The target is Gp087, from Waedenswilvirus.

Target sequence: MSQIQEVELSIEQAQALIKRGEQALKLADNKDFKELVLDGYLVNEASRLARLSADFTLDPQVRSEVLLMVQAIGCFHTYMRNIIRQGDMAKRDLTAAQETLQELHEEE

Starting minibinder: SNLEKLSKLLPKLIKAVEDGDMFEVLDYFFEGLIVIAKAFEDGELSEEEVYEIIDRMESLAKQ

Every structure and every binding outcome here comes from computation rather than measurement.

Introduce Leu26Ala + Leu33Met and what you get is a large decline in predicted binding. Both positions lie on the binder's second helix. Leu26 packs against the target's Leu42 and His77, whereas alanine reaches only Leu42. Met33 keeps the target's Ala46 and Ala50 but trades Val70 for polar Ser47. Poorer hydrophobic packing is a plausible cause, though either mutation could be responsible. The starting design remains the current lead.

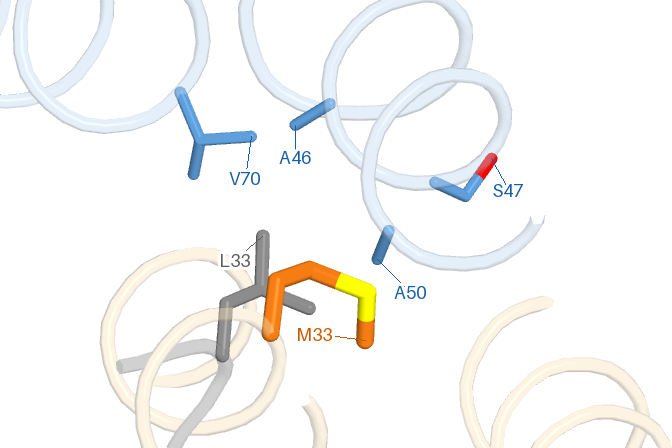
Leu33Met near the target's Ala46, Ser47, Ala50 and Val70, with the old side chain gray, the new one orange and target residues blue. The close-ups each come from a single predicted structure, whose polar contacts are dashed; a bond that most other predictions lack is treated as absent in the text.

According to the structural model, Asp27Asn + Asp55Ser decreases binding to the target. The binder's Asp27, on helix 2, forms a salt bridge with the target's Arg81, and its Asp55, on helix 3, forms one with the target's Arg51. Asn27 still rests against Arg81 and Ser55 hydrogen-bonds to Arg51, but neither is charged. The binder's Glu24 picks up a salt bridge to Arg81, apparently without making up the difference.

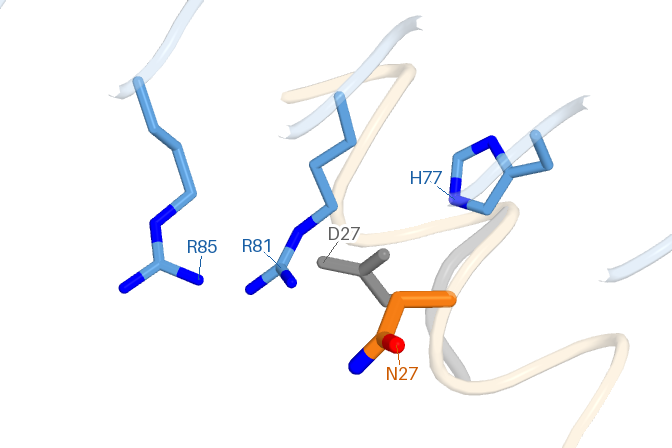
Asp27Asn beside the target's His77, Arg81 and Arg85.

Predicted binding with Leu26Thr + Glu58Tyr worsens sharply. The mutations shorten the leucine that meets the target's Leu42 and His77, and remove a helix 3 glutamate that lies against the target's Ser47 and pairs with Arg51. The model cannot place this variant with confidence, so its contacts offer no explanation.

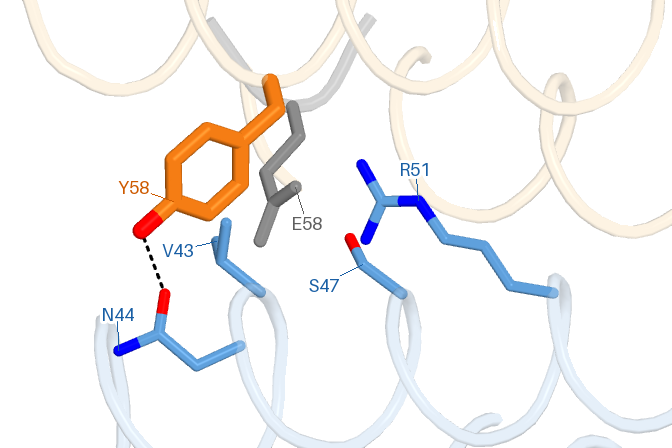
Glu58Tyr with the target's Val43, Asn44, Ser47 and Arg51.

On this prediction, Leu26Ala + Phe30Leu would make binding weaker. The binder's Phe30, one helical turn from Leu26, lies among the target's Leu42, Ala46, Ile73, Gly74 and His77. Leu30 retains only Ile73 and His77, and Ala26 only His77, so neither covers Leu42. Shrinking both neighbors together may leave this patch underfilled, which does not tell us how either change would fare alone.

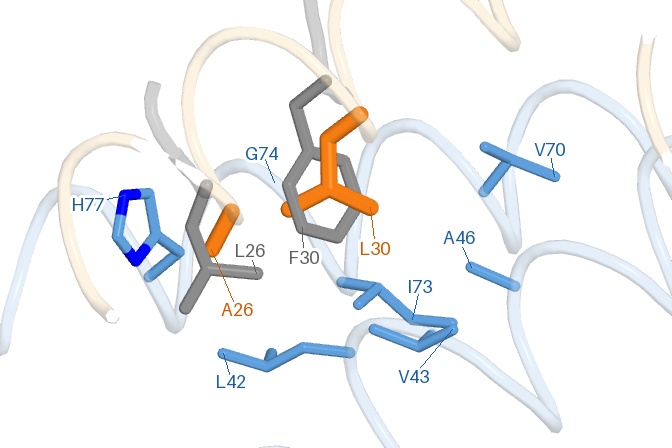
Leu26Ala + Phe30Leu near the target's Leu42, Ala46, Ile73, Gly74 and His77.

Asp27Trp + Phe29Trp, applied to this binder, yields a much looser predicted binder of the target. Trp27 lies against the target's Arg81 but forfeits the salt bridge to it and the hydrogen bond to His77. Also on helix 2, Trp29 keeps phenylalanine's contact with the target's Val43, reaches Ser47 and hydrogen-bonds to the backbone of Leu42. The binder's Glu58 and Ala61 lose packing contacts, suggesting that the extra bulk disturbs the fit of helix 3.

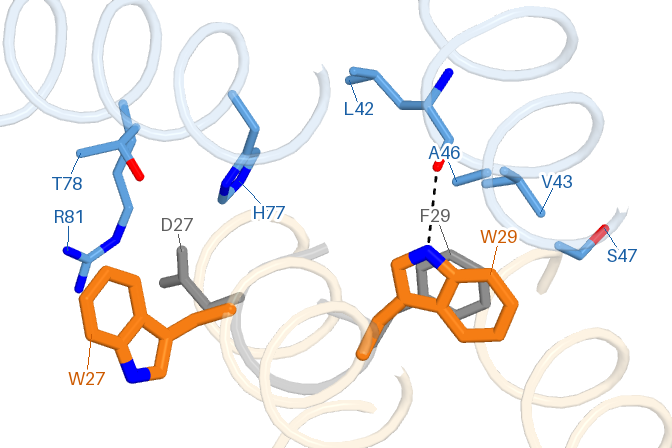
Asp27Trp + Phe29Trp with the target's Leu42, Val43, Ser47, His77 and Arg81.

For the Phe30Tyr + Glu41Arg variant, binding to the target probably deteriorates a great deal. Tyr30 preserves phenylalanine's packing and adds a hydrogen bond to the backbone of the target's Leu42. Farther along helix 2, Glu41 had paired with the target's Arg63, while Arg41 finds no stable partner. Placing a positive charge near that arginine could be costly, as could burying a hydroxyl in a largely nonpolar site.

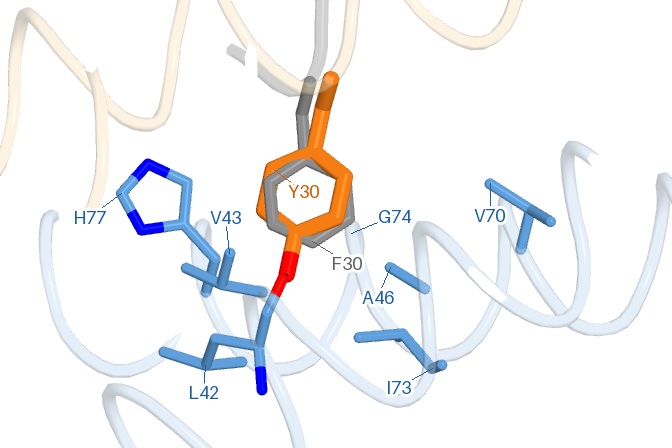
Phe30Tyr among the target's Leu42, Ala46, Ile73, Gly74 and His77.

Introduce Asp27Leu + Val50Leu and the model gives a decline in binding. The binder's Leu27 only grazes the target's His77 and Arg81, with no means of forming aspartate's polar bonds. On helix 3, Leu50 keeps valine's contact with the target's Ala54 and adds Arg51. That extra packing does not appear to compensate for the missing carboxylate.

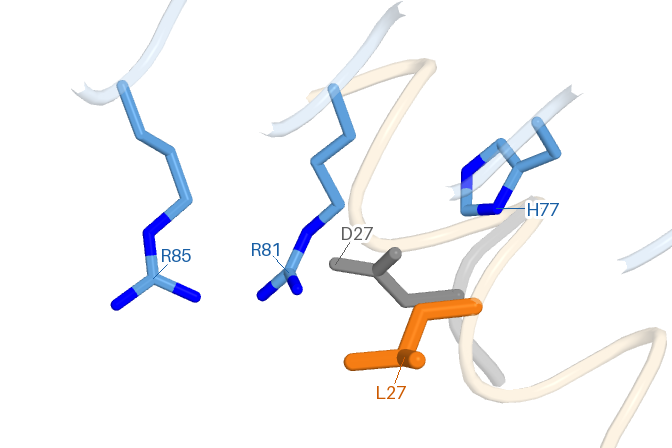
Asp27Leu beside the target's His77, Arg81 and Arg85.

According to the structural model, Phe40Trp + Val50Ile decreases binding. Trp40, late in the binder's helix 2, meets the target's Ala54 and loop residue Phe56 just as phenylalanine does. Ile50, like valine, touches the target's Ala54. Both side chains grow without finding new partners, and the contacts do not explain the decline.

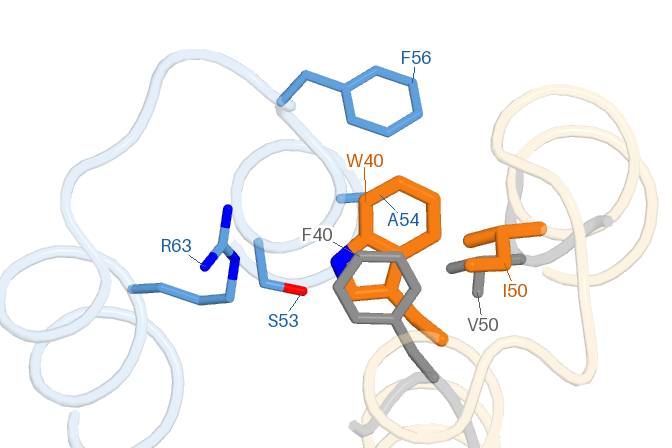
Phe40Trp + Val50Ile near the target's Ser53, Ala54, Phe56 and Arg63.

Binding with Phe40His + Asp55Trp is predicted to worsen. The smaller, more polar His40 keeps the target's Ala54 but loses Phe56. The binder's Trp55 gives up the salt bridge to the target's Arg51 and makes no lasting contact in its place. Either loss could account for the result.

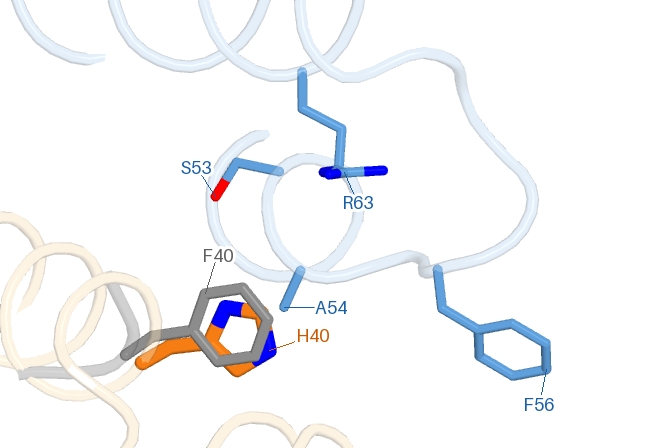
Phe40His near the target's Ala54, Phe56 and Arg63.

On this prediction, Phe23Gln + Glu47Lys would make binding stronger. Early in helix 2, Gln23 keeps phenylalanine's contacts with the target's Arg81 and Ile84 while releasing His77. On helix 3, Glu47 had touched the target's Phe56 but sat close to the like charge of the target's Asp55. Lys47 merely brushes that aspartate and Ala54, and the binder's Phe40 now packs against the aspartate too. Relief of repulsion is a reasonable inference, although Gln23 may contribute. This variant becomes the current lead, and both mutations carry forward.

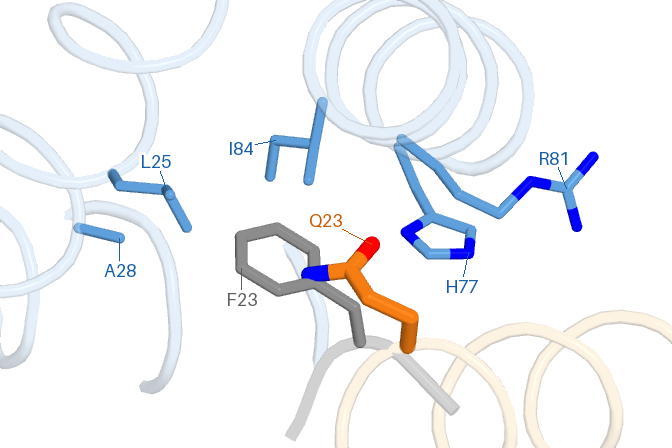
Phe23Gln with the target's His77, Arg81 and Ile84.

Leu33Met + Phe40Tyr, applied to the current lead, yields a far looser binder in the model. Of the target's Ala46, Ala50 and Val70, all touched by Leu33, methionine keeps only Ala50. Tyr40 hydrogen-bonds to the backbone of the target's Ala54 but leaves the loop residues Asp55 and Phe56. The new bond seems a poor exchange for the packing lost at both positions.

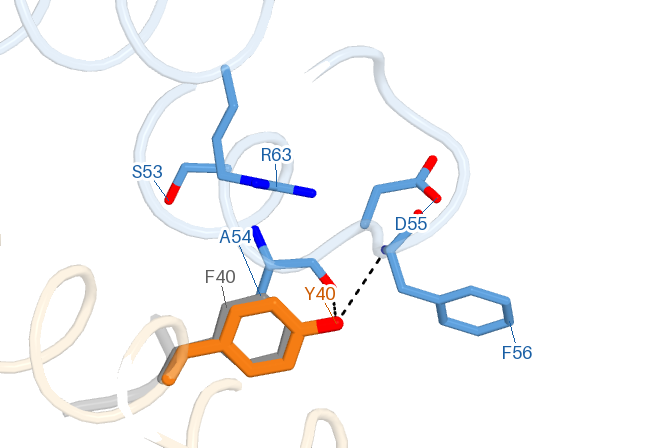
Phe40Tyr near the target's Ala54, Asp55 and Phe56.

For the Leu33Tyr + Phe40Leu variant, predicted binding deteriorates markedly. Tyr33 keeps all of leucine's partners and adds a hydrogen bond to the target's Ser47. Leu40 retains the target's Ala54 and Phe56 but loses Asp55, and the binder's Val50 comes away from Ala54. These modest changes do not readily explain so large a drop, though a bulky ring at position 33 may sit poorly against the target's helix.

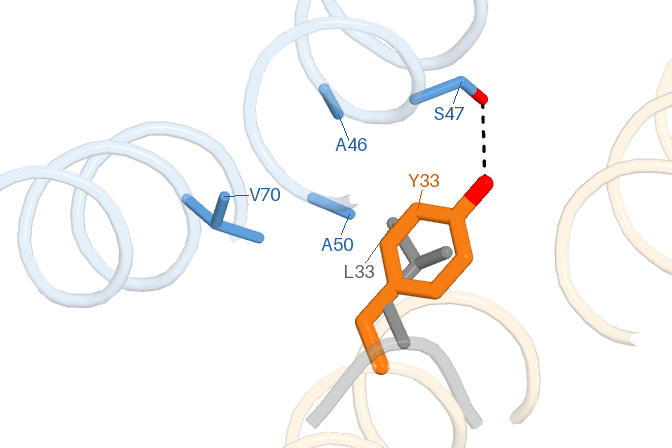
Leu33Tyr with the target's Ala46, Ser47, Ala50 and Val70.

Introduce Leu26Asn + Phe29Tyr and what you get is a steep decline in computed binding. Asn26 touches the target's His77, as leucine does in the current lead. Tyr29 stays on the target's Val43 and adds hydrogen bonds to its backbone and to Ser47. The contacts alone look favorable, but polar groups must shed water to enter an interface, and that cost may go unpaid here.

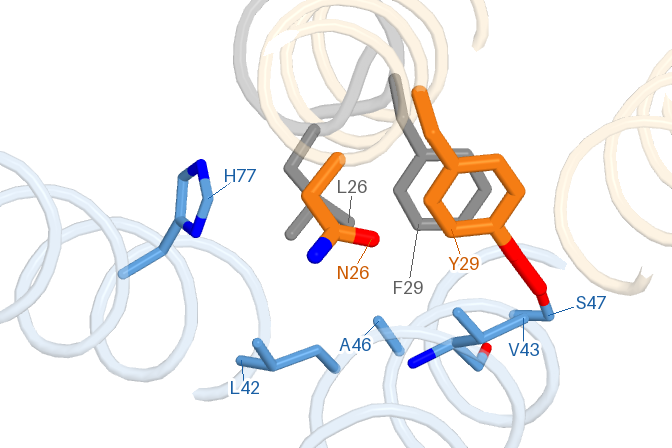
Leu26Asn + Phe29Tyr near the target's Leu42, Val43, Ser47 and His77.

According to the structural model, Phe40Leu + Ile54Glu greatly decreases binding. Leu40 again loses the target's Asp55, and the binder's Val50 again leaves the target's Ala54. On helix 3, Ile54 had packed against the target's Ser47, Ala50 and Arg51. Glu54 keeps only Ala50 and forms no salt bridge with the arginine, so it probably puts a charge where nonpolar bulk fits better.

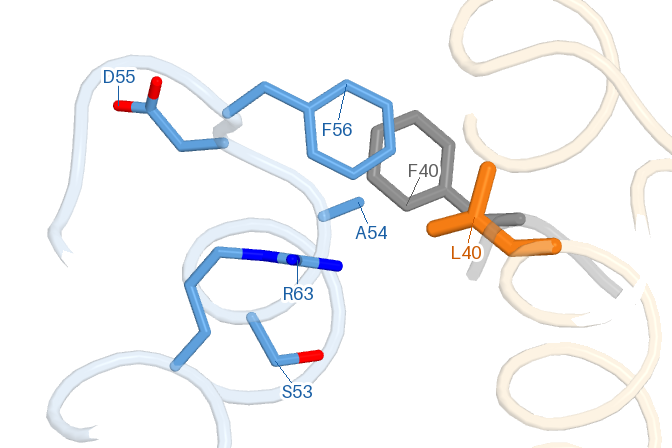
Phe40Leu near the target's Ala54, Asp55 and Phe56.

Modelled binding with Asp27Asn + Ala37Val worsens severely. In the current lead, the binder's Asp27 pairs with the target's Arg81 and Arg85, and asparagine loses both salt bridges. On helix 2, Val37 adds the target's Ala50 to alanine's contact with Leu67, while the binder's Leu33 loses Ala50 and Val70. The branched valine may displace its neighbor, compounding the loss of charge.

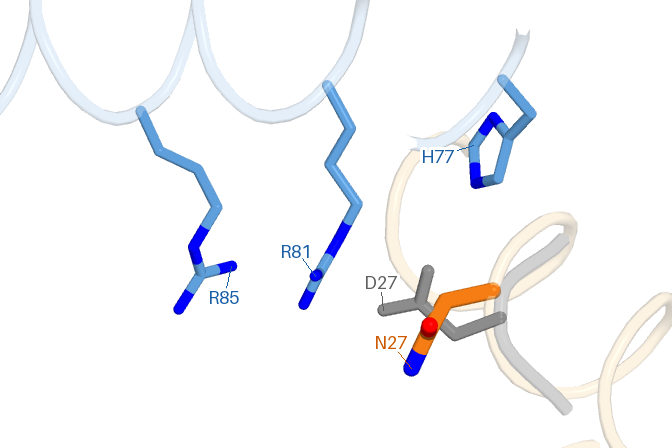
Asp27Asn beside the target's His77, Arg81 and Arg85.

On this prediction, Phe30Met + Lys62Leu would leave binding about the same. Met30 keeps the target's Ala46, Ile73 and His77 while losing Leu42 and Gly74. At the end of helix 3, Leu62 still packs against the target's Asp39 and Val43 but lacks lysine's hydrogen bond to Asn44. The binder's Lys47 gains a salt bridge to the target's Asp55, so gains and losses may cancel. Position 30 appears to tolerate a nonaromatic side chain, but neither mutation is carried forward.

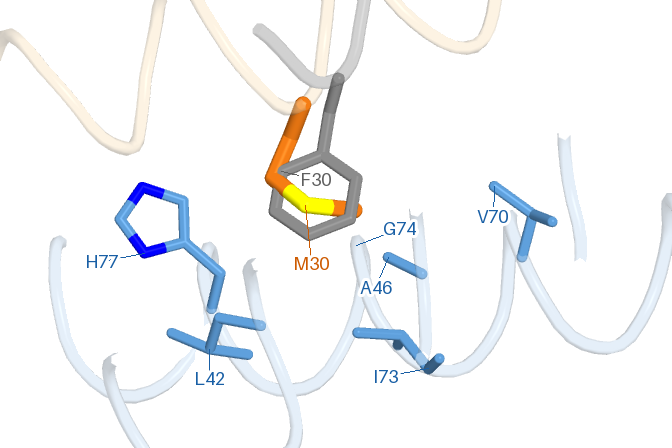
Phe30Met among the target's Leu42, Ala46, Ile73, Gly74 and His77.

Phe30Leu + Lys47Gln, applied to the current lead, yields a tighter predicted binder of the target. Leu30 retains just the target's Leu42 and His77. Where lysine made only glancing contact, Gln47 hydrogen-bonds to the backbone of the target's Ala54 and packs against Phe56. The binder's Glu58 also gains a hydrogen bond to the target's Ser47, and its Lys62 a salt bridge to Asp39. Glutamine's fit may drive the gain, and Leu30 may fare better than before because Leu26 is intact, but neither effect is isolated. Both mutations are kept.

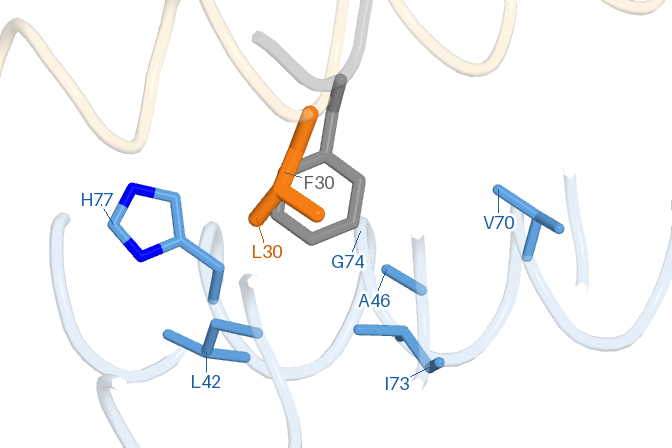
Phe30Leu among the target's Leu42, Ala46, Ile73, Gly74 and His77.

This variant is the best design overall. It differs from the start by Phe23Gln + Phe30Leu + Glu47Gln, has a confidently modelled interface, and is predicted to bind far better.

Final sequence: SNLEKLSKLLPKLIKAVEDGDMQEVLDYFLEGLIVIAKAFEDGELSQEEVYEIIDRMESLAKQ

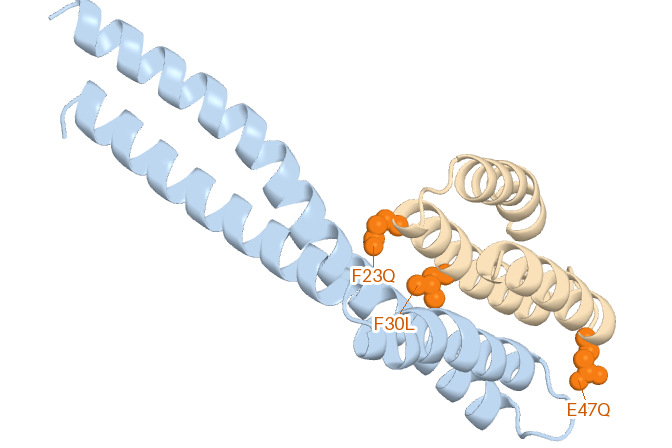
The final complex, with the target pale blue, the binder pale orange and side chains that differ from the start as orange spheres.

Because mutations were tried in pairs, the preference at any one position is an inference. The predictions favor a nonpolar face on the binder's helix 2: Leu26 and Leu30 against the target's Leu42 and His77, Phe29 on Val43, Leu33 on Ala46 and Ala50, a small Ala37 on Leu67, and Phe40 on Ala54 and Phe56. The binder's Val50 and Ile54 extend this face onto helix 3. Position 30 accommodates phenylalanine, methionine or leucine, whereas every variant altered at binder position 26, 29, 33 or 40 fares worse.

Around that face, the predictions favor acidic side chains opposite the target's arginines, with the binder's Asp27 facing Arg81 and Arg85, and its Asp55 and Glu58 facing Arg51. Glutamine is accepted at binder position 23, and at position 47 it can bond to the target's backbone without bringing a negative charge near the target's Asp55. They disfavor removing the arginine-facing acids, shrinking Leu26, placing a charge at binder position 54, and enlarging the nonpolar face with tyrosine or tryptophan, even when the new ring adds a hydrogen bond.